Our target is the Phage PVL protein, possibly only one domain of it, and our binder is a small helical protein of 83 residues.

Target sequence: MKIVTKKQLNLSQLIEWIWENEIKNISCRRLNRRVFEYVWVNENSDIEFNEDMVFRKDDMFEFEVEEEITENTRFKELVCLDVDDDYCSYKNVSISDFLGDRVRAVYISNDDFTMTLIWHDGKLVG

Starting binder sequence: FNFRPQFRRGRRLSKRIEALLSPEEYARFERRLEEVIHSGGDGVSFTRVGQAKDPERIEAYRRAFERAIAFMREVLREAEARQ

Co-folded model of the target and the binder:
Amino acid sequence: MKIVTKKQLNLSQLIEWIWENEIKNISCRRLNRRVFEYVWVNENSDIEFNEDMVFRKDDMFEFEVEEEITENTRFKELVCLDVDDDYCSYKNVSISDFLGDRVRAVYISNDDFTMTLIWHDGKLVG
Amino acid sequence: FNFRPQFRRGRRLSKRIEALLSPEEYARFERRLEEVIHSGGDGVSFTRVGQAKDPERIEAYRRAFERAIAFMREVLREAEARQ
């Protein structure tokens, strides 16, 4: 199963992540500014932007990461909805760690404070 | 598909609109723009436009940019008429 998660980094973290991982062909949206404020990562992992763009040290950039997952994939953090409608957060776990725990759904946490459903009713979604 | 001119056009329009709207009006505009972008029911995300490879995804992005730009032009026209 492939999932898309949202990540947010400041400029220095973003540049480091792009070059260390040879990220290509994405756009990164600058947050809390006017709309259409983007930085582009081309086929060569070069970072392109408009010539009049001024970067602040507190600027944050949002982008999406596609990840391949299974029920055995280990995550830094998972959120589970149990049969009593309680949400609980667990660190460094996989979906398989919750077998028999009366869990209805499992989510990953995105850096924009949203959650993405990844498992429901005994199956990975999507 | 070369998406860069579309981003540049959108940014230019956004700057012009921002100059004419109050902060509250701009926030409403941002929310309406987001609705317009996603109104196609096609799952587009401008952060991933550079990864669109098949003709159907490219066309979905082209249409999304077109409706966003058209909406922004309408907003700008109305804001300028109030001047």

The starting design lays three helices and a loop against the target. Helix 1 does much of the work. Its Phe3 and Arg4 end meets the target's Trp40, Phe7 sits among the target's Phe36, Tyr38 and Trp40, and Arg11 forms salt bridges with the target's Glu37 and Asp52. Further along, Ser14, Lys15 and Glu18 gather around the target's Arg34. Helix 2 brings Tyr26, Phe29, Glu30 and Leu33 to the target's Val35, and the loop from Ser45 to Gln51 runs beside the target's Ser27 and Glu64. Helix 3 adds Phe65 and Met72 against Phe36.

Both the structures and the verdicts here are computed, by a model that scores predicted interfaces; nothing has been measured. Each trial changes the incumbent, the best design so far. Try to guess each outcome from the chemistry before reading it.

## Trial 1: Glu30Leu

The first replacement is Glu30Leu, on helix 2 of the binder. Glu30 rests against the target's Val35, next in sequence to the positively charged Arg34. Leucine is similar in size but has no charge.

Assuming the binder acquires Glu30Leu, the complex is predicted to be much less stable, so the incumbent stays. The model no longer places Leu30 with any confidence, so there are no new contacts to read. One plausible reason is the loss of a negative charge near a basic stretch of the target.

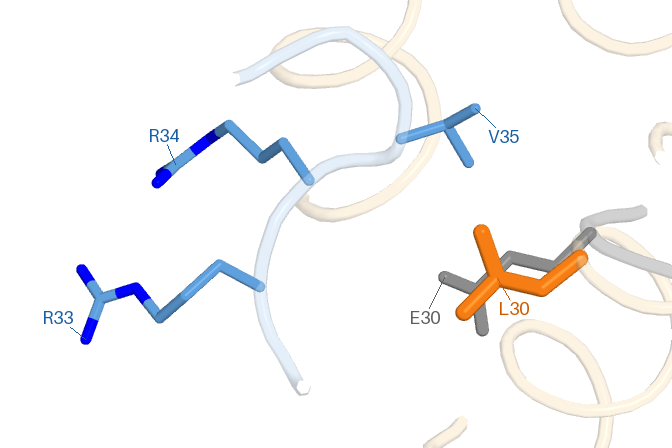
Close-up of Glu30Leu with the target's Arg33, Arg34 and Val35; the old side chain is gray, the new one orange and the target's residues blue. In every panel, a dashed line is a polar contact in that particular model; the description keeps to bonds found in a majority of the models.

## Trial 2: Ser45Gly

Ser45 lies in the binder's loop and hydrogen-bonds to the target's Glu64. The replacement Ser45Gly removes the side chain altogether.

The predicted effect of Ser45Gly on binding is negative, and the incumbent is kept. Gly45 has no lasting contact with the target. Glycine has no hydroxyl to offer, so the lost hydrogen bond to Glu64 probably accounts for the decline.

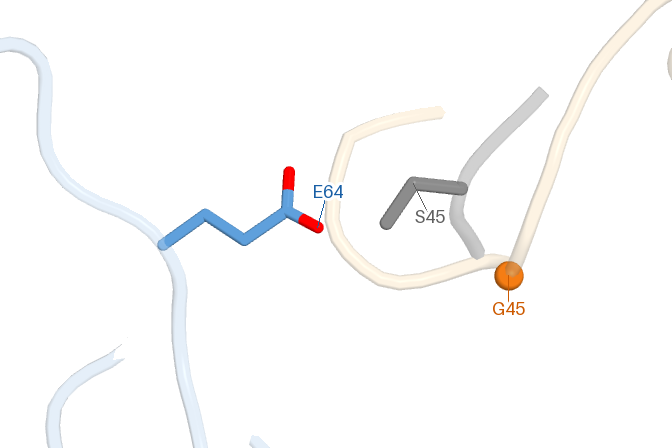
Close-up of Ser45Gly with the target's Glu64.

## Trial 3: Gly10Ala

Gly10 is on helix 1, where it makes only marginal contact with the target's Phe36. The replacement Gly10Ala adds a single methyl group.

With Gly10Ala in place, the target is predicted to be engaged better than by the incumbent, so this design becomes the new incumbent. Ala10 now sits against Phe36. Nearby, Arg11 gives up its contact with Phe36 and is no longer close to the like-charged Arg30 of the target, while Ser14 loses touch with Arg34. The likely gain is a little more nonpolar surface against an aromatic ring.

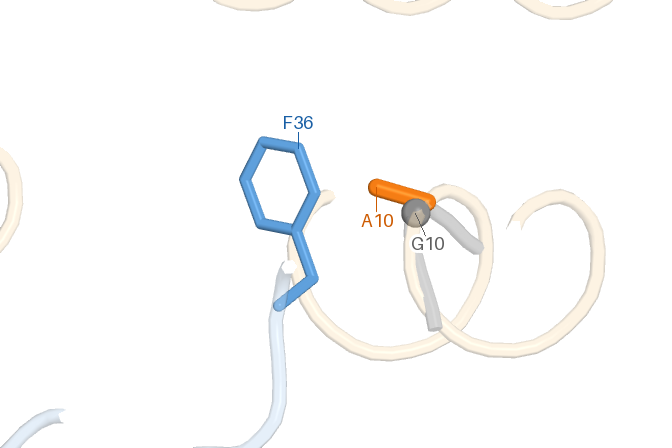
Close-up of Gly10Ala with the target's Phe36.

## Trial 4: Lys15Ile

Lys15, also on helix 1, lies along the target's Arg34 and forms a salt bridge with the target's Asp52. The replacement Lys15Ile exchanges the charged chain for a branched, greasy one.

Benchmarked against the incumbent, the Lys15Ile variant is predicted to rank about equally for binding, and it is not carried forward. Ile15 still touches Arg34 but has no charge to pair with Asp52. That salt bridge may matter little here, perhaps because the binder's Arg11 also pairs with Asp52.

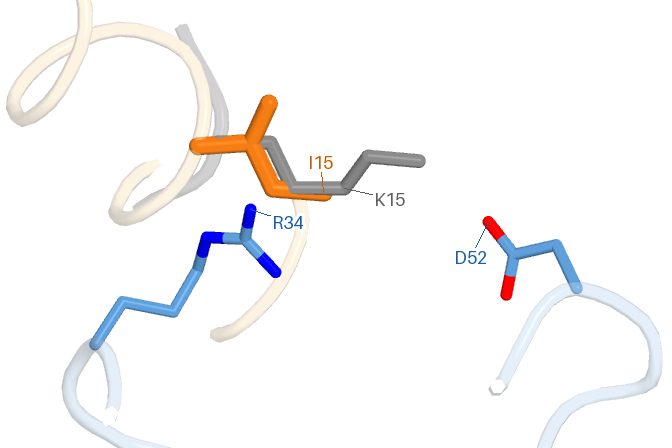
Close-up of Lys15Ile with the target's Arg34 and Asp52.

## Trial 5: Tyr26Phe

Tyr26 is on helix 2. It rests against the target's Arg34, and its side chain hydrogen-bonds to the backbone of the target's Val35. The replacement Tyr26Phe keeps the ring and removes only the hydroxyl.

Assuming the binder acquires Tyr26Phe, the complex is expected to be much less stable, and the incumbent remains. The model cannot settle on a placement for Phe26. Since the hydroxyl is all that has gone, its hydrogen bond to Val35 is the natural suspect.

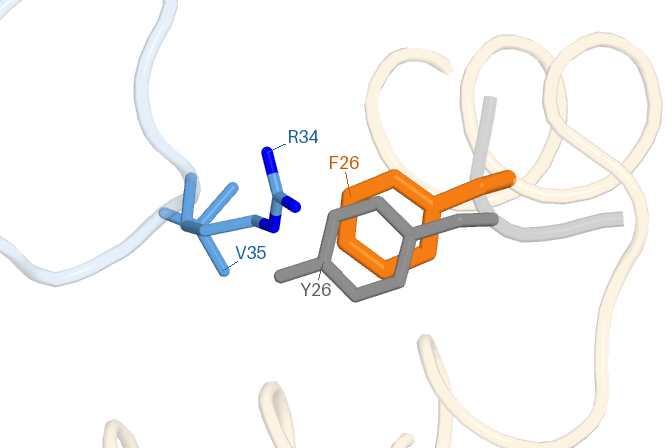
Close-up of Tyr26Phe with the target's Arg34 and Val35.

## Trial 6: Arg4Gln

Arg4, near the start of helix 1, lies against the target's Trp40 and forms a salt bridge with the target's Glu48. The replacement Arg4Gln keeps a polar side chain but drops the charge.

The predicted effect of Arg4Gln on binding is roughly neutral, so the incumbent stands. Gln4 still covers Trp40 and has a hydrogen bond to Glu48 in place of the salt bridge. Elsewhere, the binder's Arg48 gains a salt bridge with the target's Glu66. The retained contacts probably make up for the missing charge.

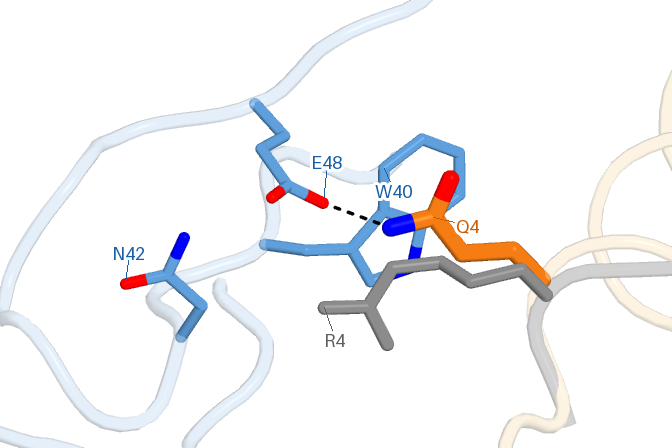
Close-up of Arg4Gln with the target's Trp40, Asn42 and Glu48.

## Trial 7: Arg8Asn

Arg8 is on helix 1, at the edge of the interface, with only slight contact with the target's Trp40 and Asn50. The replacement Arg8Asn puts in a shorter, uncharged, polar side chain.

With Arg8Asn in place, the target is predicted to be engaged about as well as by the incumbent, which is retained. Asn8 hydrogen-bonds to Asn50, while the binder's Phe46 loses its contact with the target's Tyr38. The gain and the loss may simply offset each other.

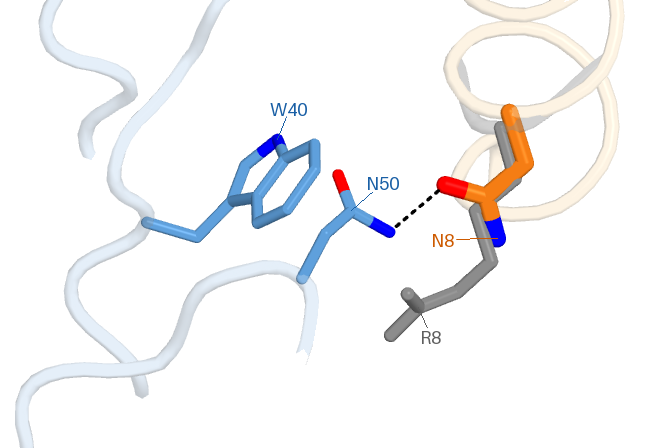
Close-up of Arg8Asn with the target's Trp40 and Asn50.

## Trial 8: Ala10Met

We return to position 10, where the incumbent's Ala10 sits against the target's Phe36. The replacement Ala10Met extends that side chain considerably.

Benchmarked against the incumbent, the Ala10Met variant is predicted to rank far lower for binding, so Ala10 stays. Met10 still touches Phe36, and Phe3, Leu33 and Gln51 of the binder even gain contacts. Ser14, however, loses both its hydrogen bond to the backbone of Val35 and its packing there. The longer side chain perhaps takes up room that this close fit cannot spare.

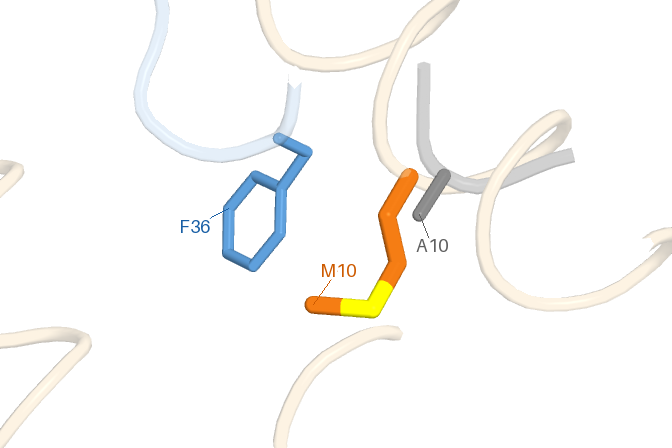
Close-up of Ala10Met with the target's Phe36.

## Trial 9: Arg11Met

Arg11 sits mid-interface on helix 1. It touches the target's Glu37 and Asn50 and forms salt bridges with Glu37 and Asp52, although the like-charged Arg34 is close by. The replacement Arg11Met keeps much of the length and loses the charge.

Assuming the binder acquires Arg11Met, the complex is predicted to be less stable, and the incumbent is unchanged. Met11 still touches Glu37 and Asn50, and the binder's Leu33 and Ala68 gain contact with Phe36. The likely cost is the loss of both salt bridges, in a spot where the target is acidic.

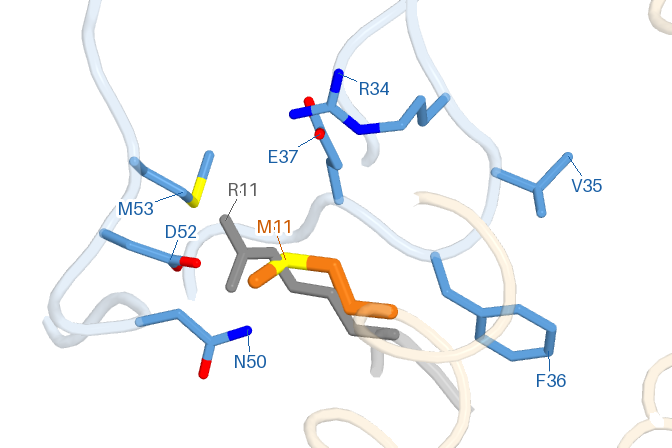
Close-up of Arg11Met with the target's Arg34, Val35, Phe36, Glu37, Asn50, Asp52 and Met53.

## Trial 10: Thr47Tyr

Thr47 is in the binder's loop. Its backbone hydrogen-bonds to the backbone of the target's Ser27, and the residue also touches Ser27 and Phe63 and hydrogen-bonds to Glu64. The replacement Thr47Tyr brings in a large aromatic ring that keeps a hydroxyl.

The predicted effect of Thr47Tyr on binding is positive, and this design becomes the incumbent. Tyr47 keeps the backbone pairing with Ser27, gains hydrogen bonds to Arg29 and Glu62, and spreads over Arg29, Glu62, Phe63 and Glu64. Its greater reach, both aromatic and polar, probably explains the gain. Ser14, His38 and Gln51 of the binder also pick up contacts, while Phe46 loses Tyr38.

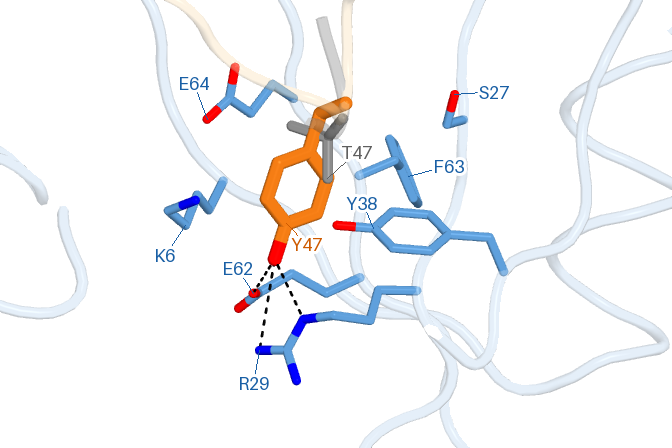
Close-up of Thr47Tyr with the target's Lys6, Ser27, Arg29, Tyr38, Glu62, Phe63 and Glu64.

## Trial 11: Phe7Thr

Phe7, on helix 1, nestles among three aromatic residues of the target: Phe36, Tyr38 and Trp40. The replacement Phe7Thr leaves a small, partly polar side chain there.

With Phe7Thr in place, the target is predicted to be engaged worse than by the incumbent, which stays. Thr7 reaches only Trp40. The binder's Phe3 moves onto Phe36 and Tyr38, but this seems not to compensate. Threonine has no ring and little nonpolar surface for such an aromatic patch.

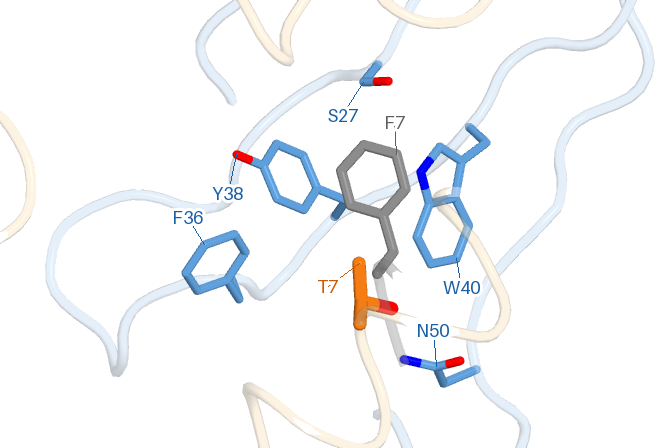
Close-up of Phe7Thr with the target's Ser27, Phe36, Tyr38, Trp40 and Asn50.

## Trial 12: Glu18Asp

Glu18, further along helix 1, lies against the target's Arg34 and forms a salt bridge with it. The replacement Glu18Asp keeps the negative charge on a shorter side chain.

Benchmarked against the incumbent, the Glu18Asp variant is predicted to rank about equally for binding, and it is set aside. Asp18 keeps the salt bridge but loses the broader contact with Arg34. Keeping the charge is probably what preserves the result.

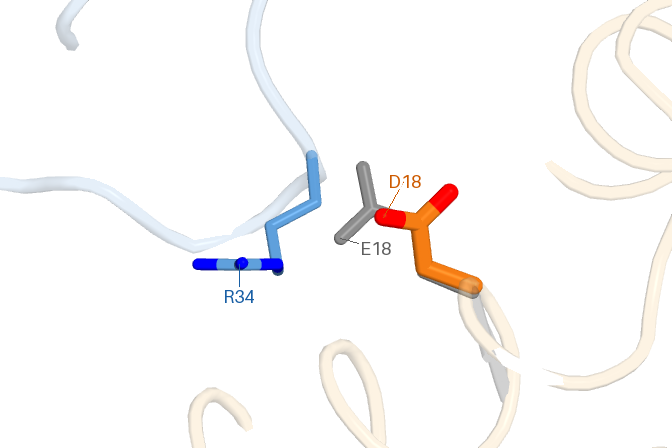
Close-up of Glu18Asp with the target's Arg34.

## Trial 13: Ala10Ile

Position 10 comes up once more, with Ala10 still against the target's Phe36. The replacement Ala10Ile adds bulk in a branched form, shorter than methionine.

Assuming the binder acquires Ala10Ile, the complex is expected to be about as stable as before, so the incumbent holds. Ile10 touches Phe36, but the binder's Phe7 no longer does. Ser14 gains a hydrogen bond to the backbone of Phe36 and loses its contact with Arg34. Added nonpolar surface and disturbed neighbors perhaps cancel out.

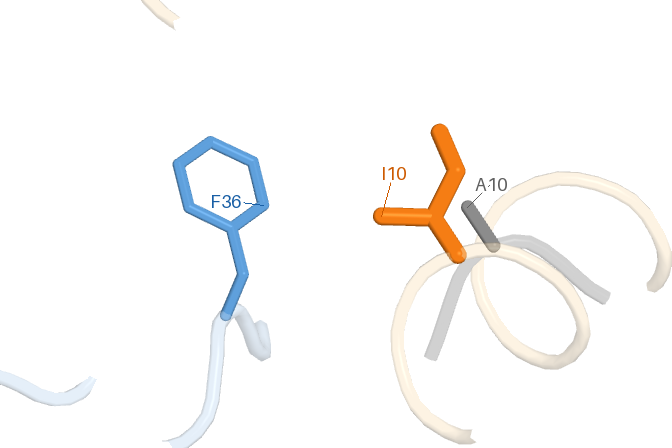
Close-up of Ala10Ile with the target's Phe36.

## Trial 14: Phe65Tyr

Phe65 is on helix 3 and, in the incumbent, only grazes the target's Phe36. The replacement Phe65Tyr adds a hydroxyl to the ring.

The predicted effect of Phe65Tyr on binding is negative, and the incumbent is kept. Tyr65 has no lasting contact with the target. So slight a contact was lost that the interface does not really explain the decline.

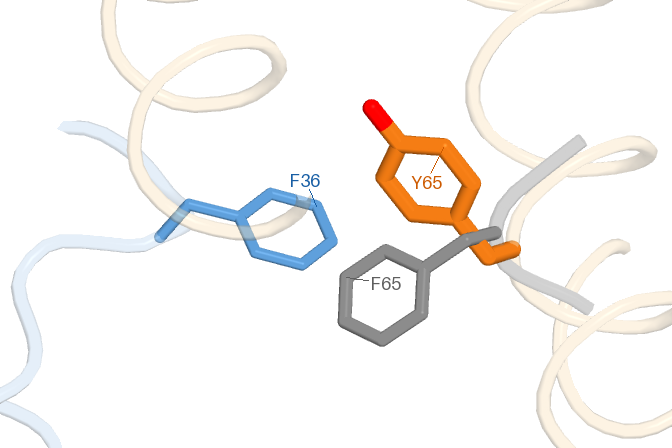
Close-up of Phe65Tyr with the target's Phe36.

## Trial 15: Phe29Ala

Phe29, on helix 2, rests against the target's Val35. The replacement Phe29Ala cuts the ring back to a methyl group.

With Phe29Ala in place, the target is predicted to be engaged about as well as by the incumbent, which remains. Ala29 makes no steady contact with the target. The ring's contact with Val35 thus seems dispensable, perhaps because other helix 2 residues also cover that valine.

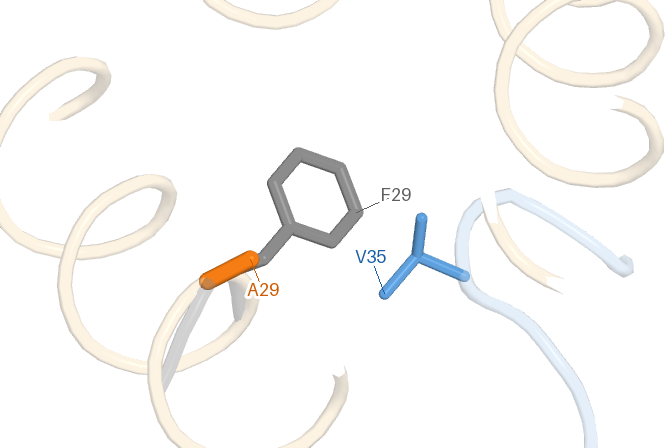
Close-up of Phe29Ala with the target's Val35.

## Trial 16: Arg4Leu

Arg4 is tested again, with its contact on the target's Trp40 and its salt bridge with Glu48. The replacement Arg4Leu removes all polarity from the side chain.

Benchmarked against the incumbent, the Arg4Leu variant is predicted to rank about equally for binding, and it is not adopted. Leu4 still covers Trp40 but has nothing to offer Glu48. As with glutamine, contact with Trp40 survives, which may be what counts here.

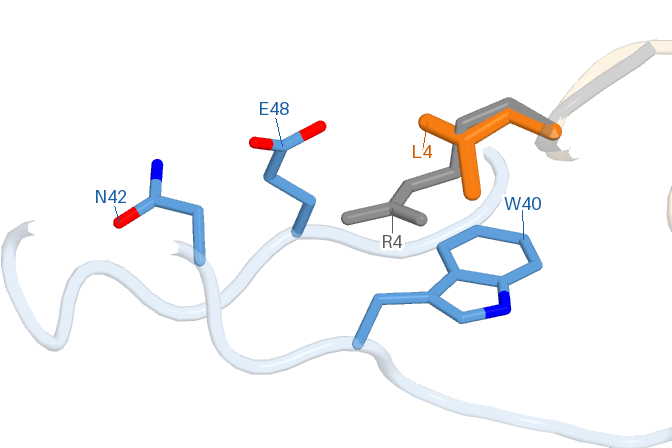
Close-up of Arg4Leu with the target's Trp40, Asn42 and Glu48.

## Trial 17: Ser14Phe

Ser14, on helix 1, fits against the target's Arg34 and Val35, and its side chain hydrogen-bonds to the backbone of Val35. The replacement Ser14Phe trades this small polar residue for a bulky aromatic one.

Assuming the binder acquires Ser14Phe, the complex is predicted to be less stable, and the incumbent stays. Phe14 turns to Phe36 instead, while the binder's Arg11 and Lys15 lose contacts with Asn50 and Arg34. Phenylalanine cannot replace the lost hydrogen bond, a likely part of the cost.

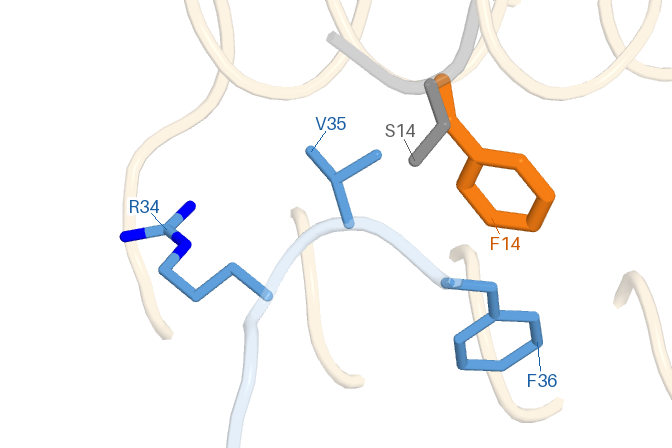
Close-up of Ser14Phe with the target's Arg34, Val35 and Phe36.

## Trial 18: Phe46Met

Phe46 is in the binder's loop. Its backbone hydrogen-bonds to the target's Ser27, and its ring lies on the target's Phe36. The replacement Phe46Met substitutes a flexible nonpolar chain for the ring.

The predicted effect of Phe46Met on binding is close to neutral, so the incumbent is unchanged. Met46 keeps the backbone hydrogen bond and touches both Phe36 and Tyr38. Nonpolar cover seems to be enough here, with or without a ring.

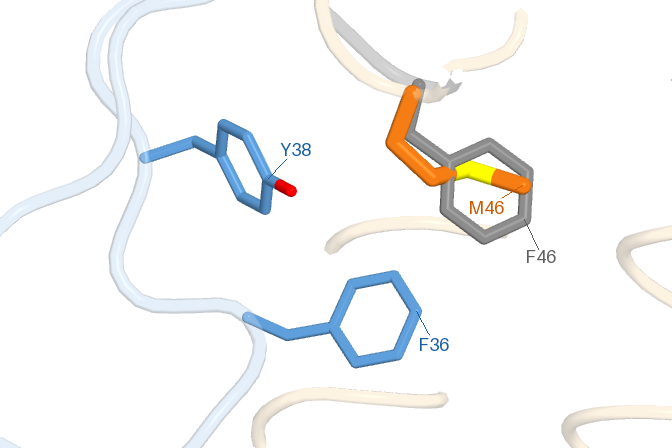
Close-up of Phe46Met with the target's Phe36 and Tyr38.

## The final design

The best design overall carries two replacements, Gly10Ala and Thr47Tyr, and is predicted to bind far better than the starting design.

Final binder sequence: FNFRPQFRRARRLSKRIEALLSPEEYARFERRLEEVIHSGGDGVSFYRVGQAKDPERIEAYRRAFERAIAFMREVLREAEARQ

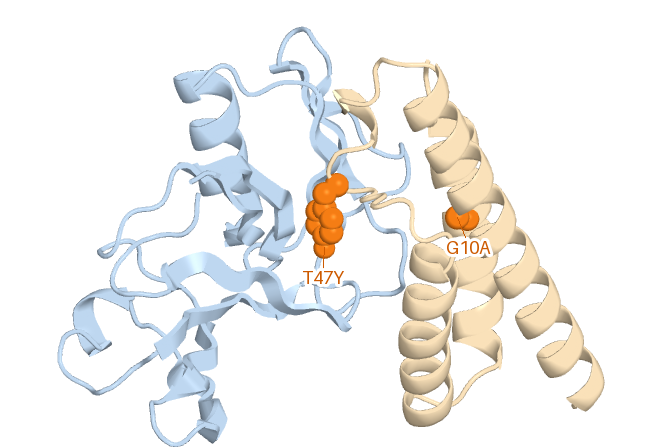
The whole final complex, with the target in pale blue, the binder in pale orange and the side chains that differ from the start as orange spheres.

## What this target wants from a binder

The predictions favor a binder that matches each part of this surface with its own chemistry. The target's aromatic patch of Phe36, Tyr38 and Trp40 calls for an aromatic side chain at position 7. Position 10, facing Phe36, favors alanine: glycine does less, isoleucine does about as well, and the long methionine does much worse.

Around Arg34 and Val35, the predictions favor small, polar Ser14 and the hydroxyl of Tyr26, both of which hydrogen-bond to the backbone of Val35. Glu30 is also best kept, although the reason is less certain. Position 11 wants a positive charge to meet the target's Glu37 and Asp52.

Along the loop, Ser45 serves Glu64 well, and position 47 rewards a tyrosine that can both cover the surface and hydrogen-bond.

Other positions are more forgiving. Position 4 accepts arginine, glutamine or leucine, all of which cover Trp40. Arg8Asn, Lys15Ile, Glu18Asp, Phe29Ala and Phe46Met also change little, though each is a single test. Phenylalanine is preferred to tyrosine at position 65, for reasons the contacts do not show.

What to avoid, then, is removing a hydroxyl or charge that has a clear partner, or forcing bulk into the close fit along helix 1. A new contact does not guarantee a gain: several variants make new contacts and are still predicted to bind worse.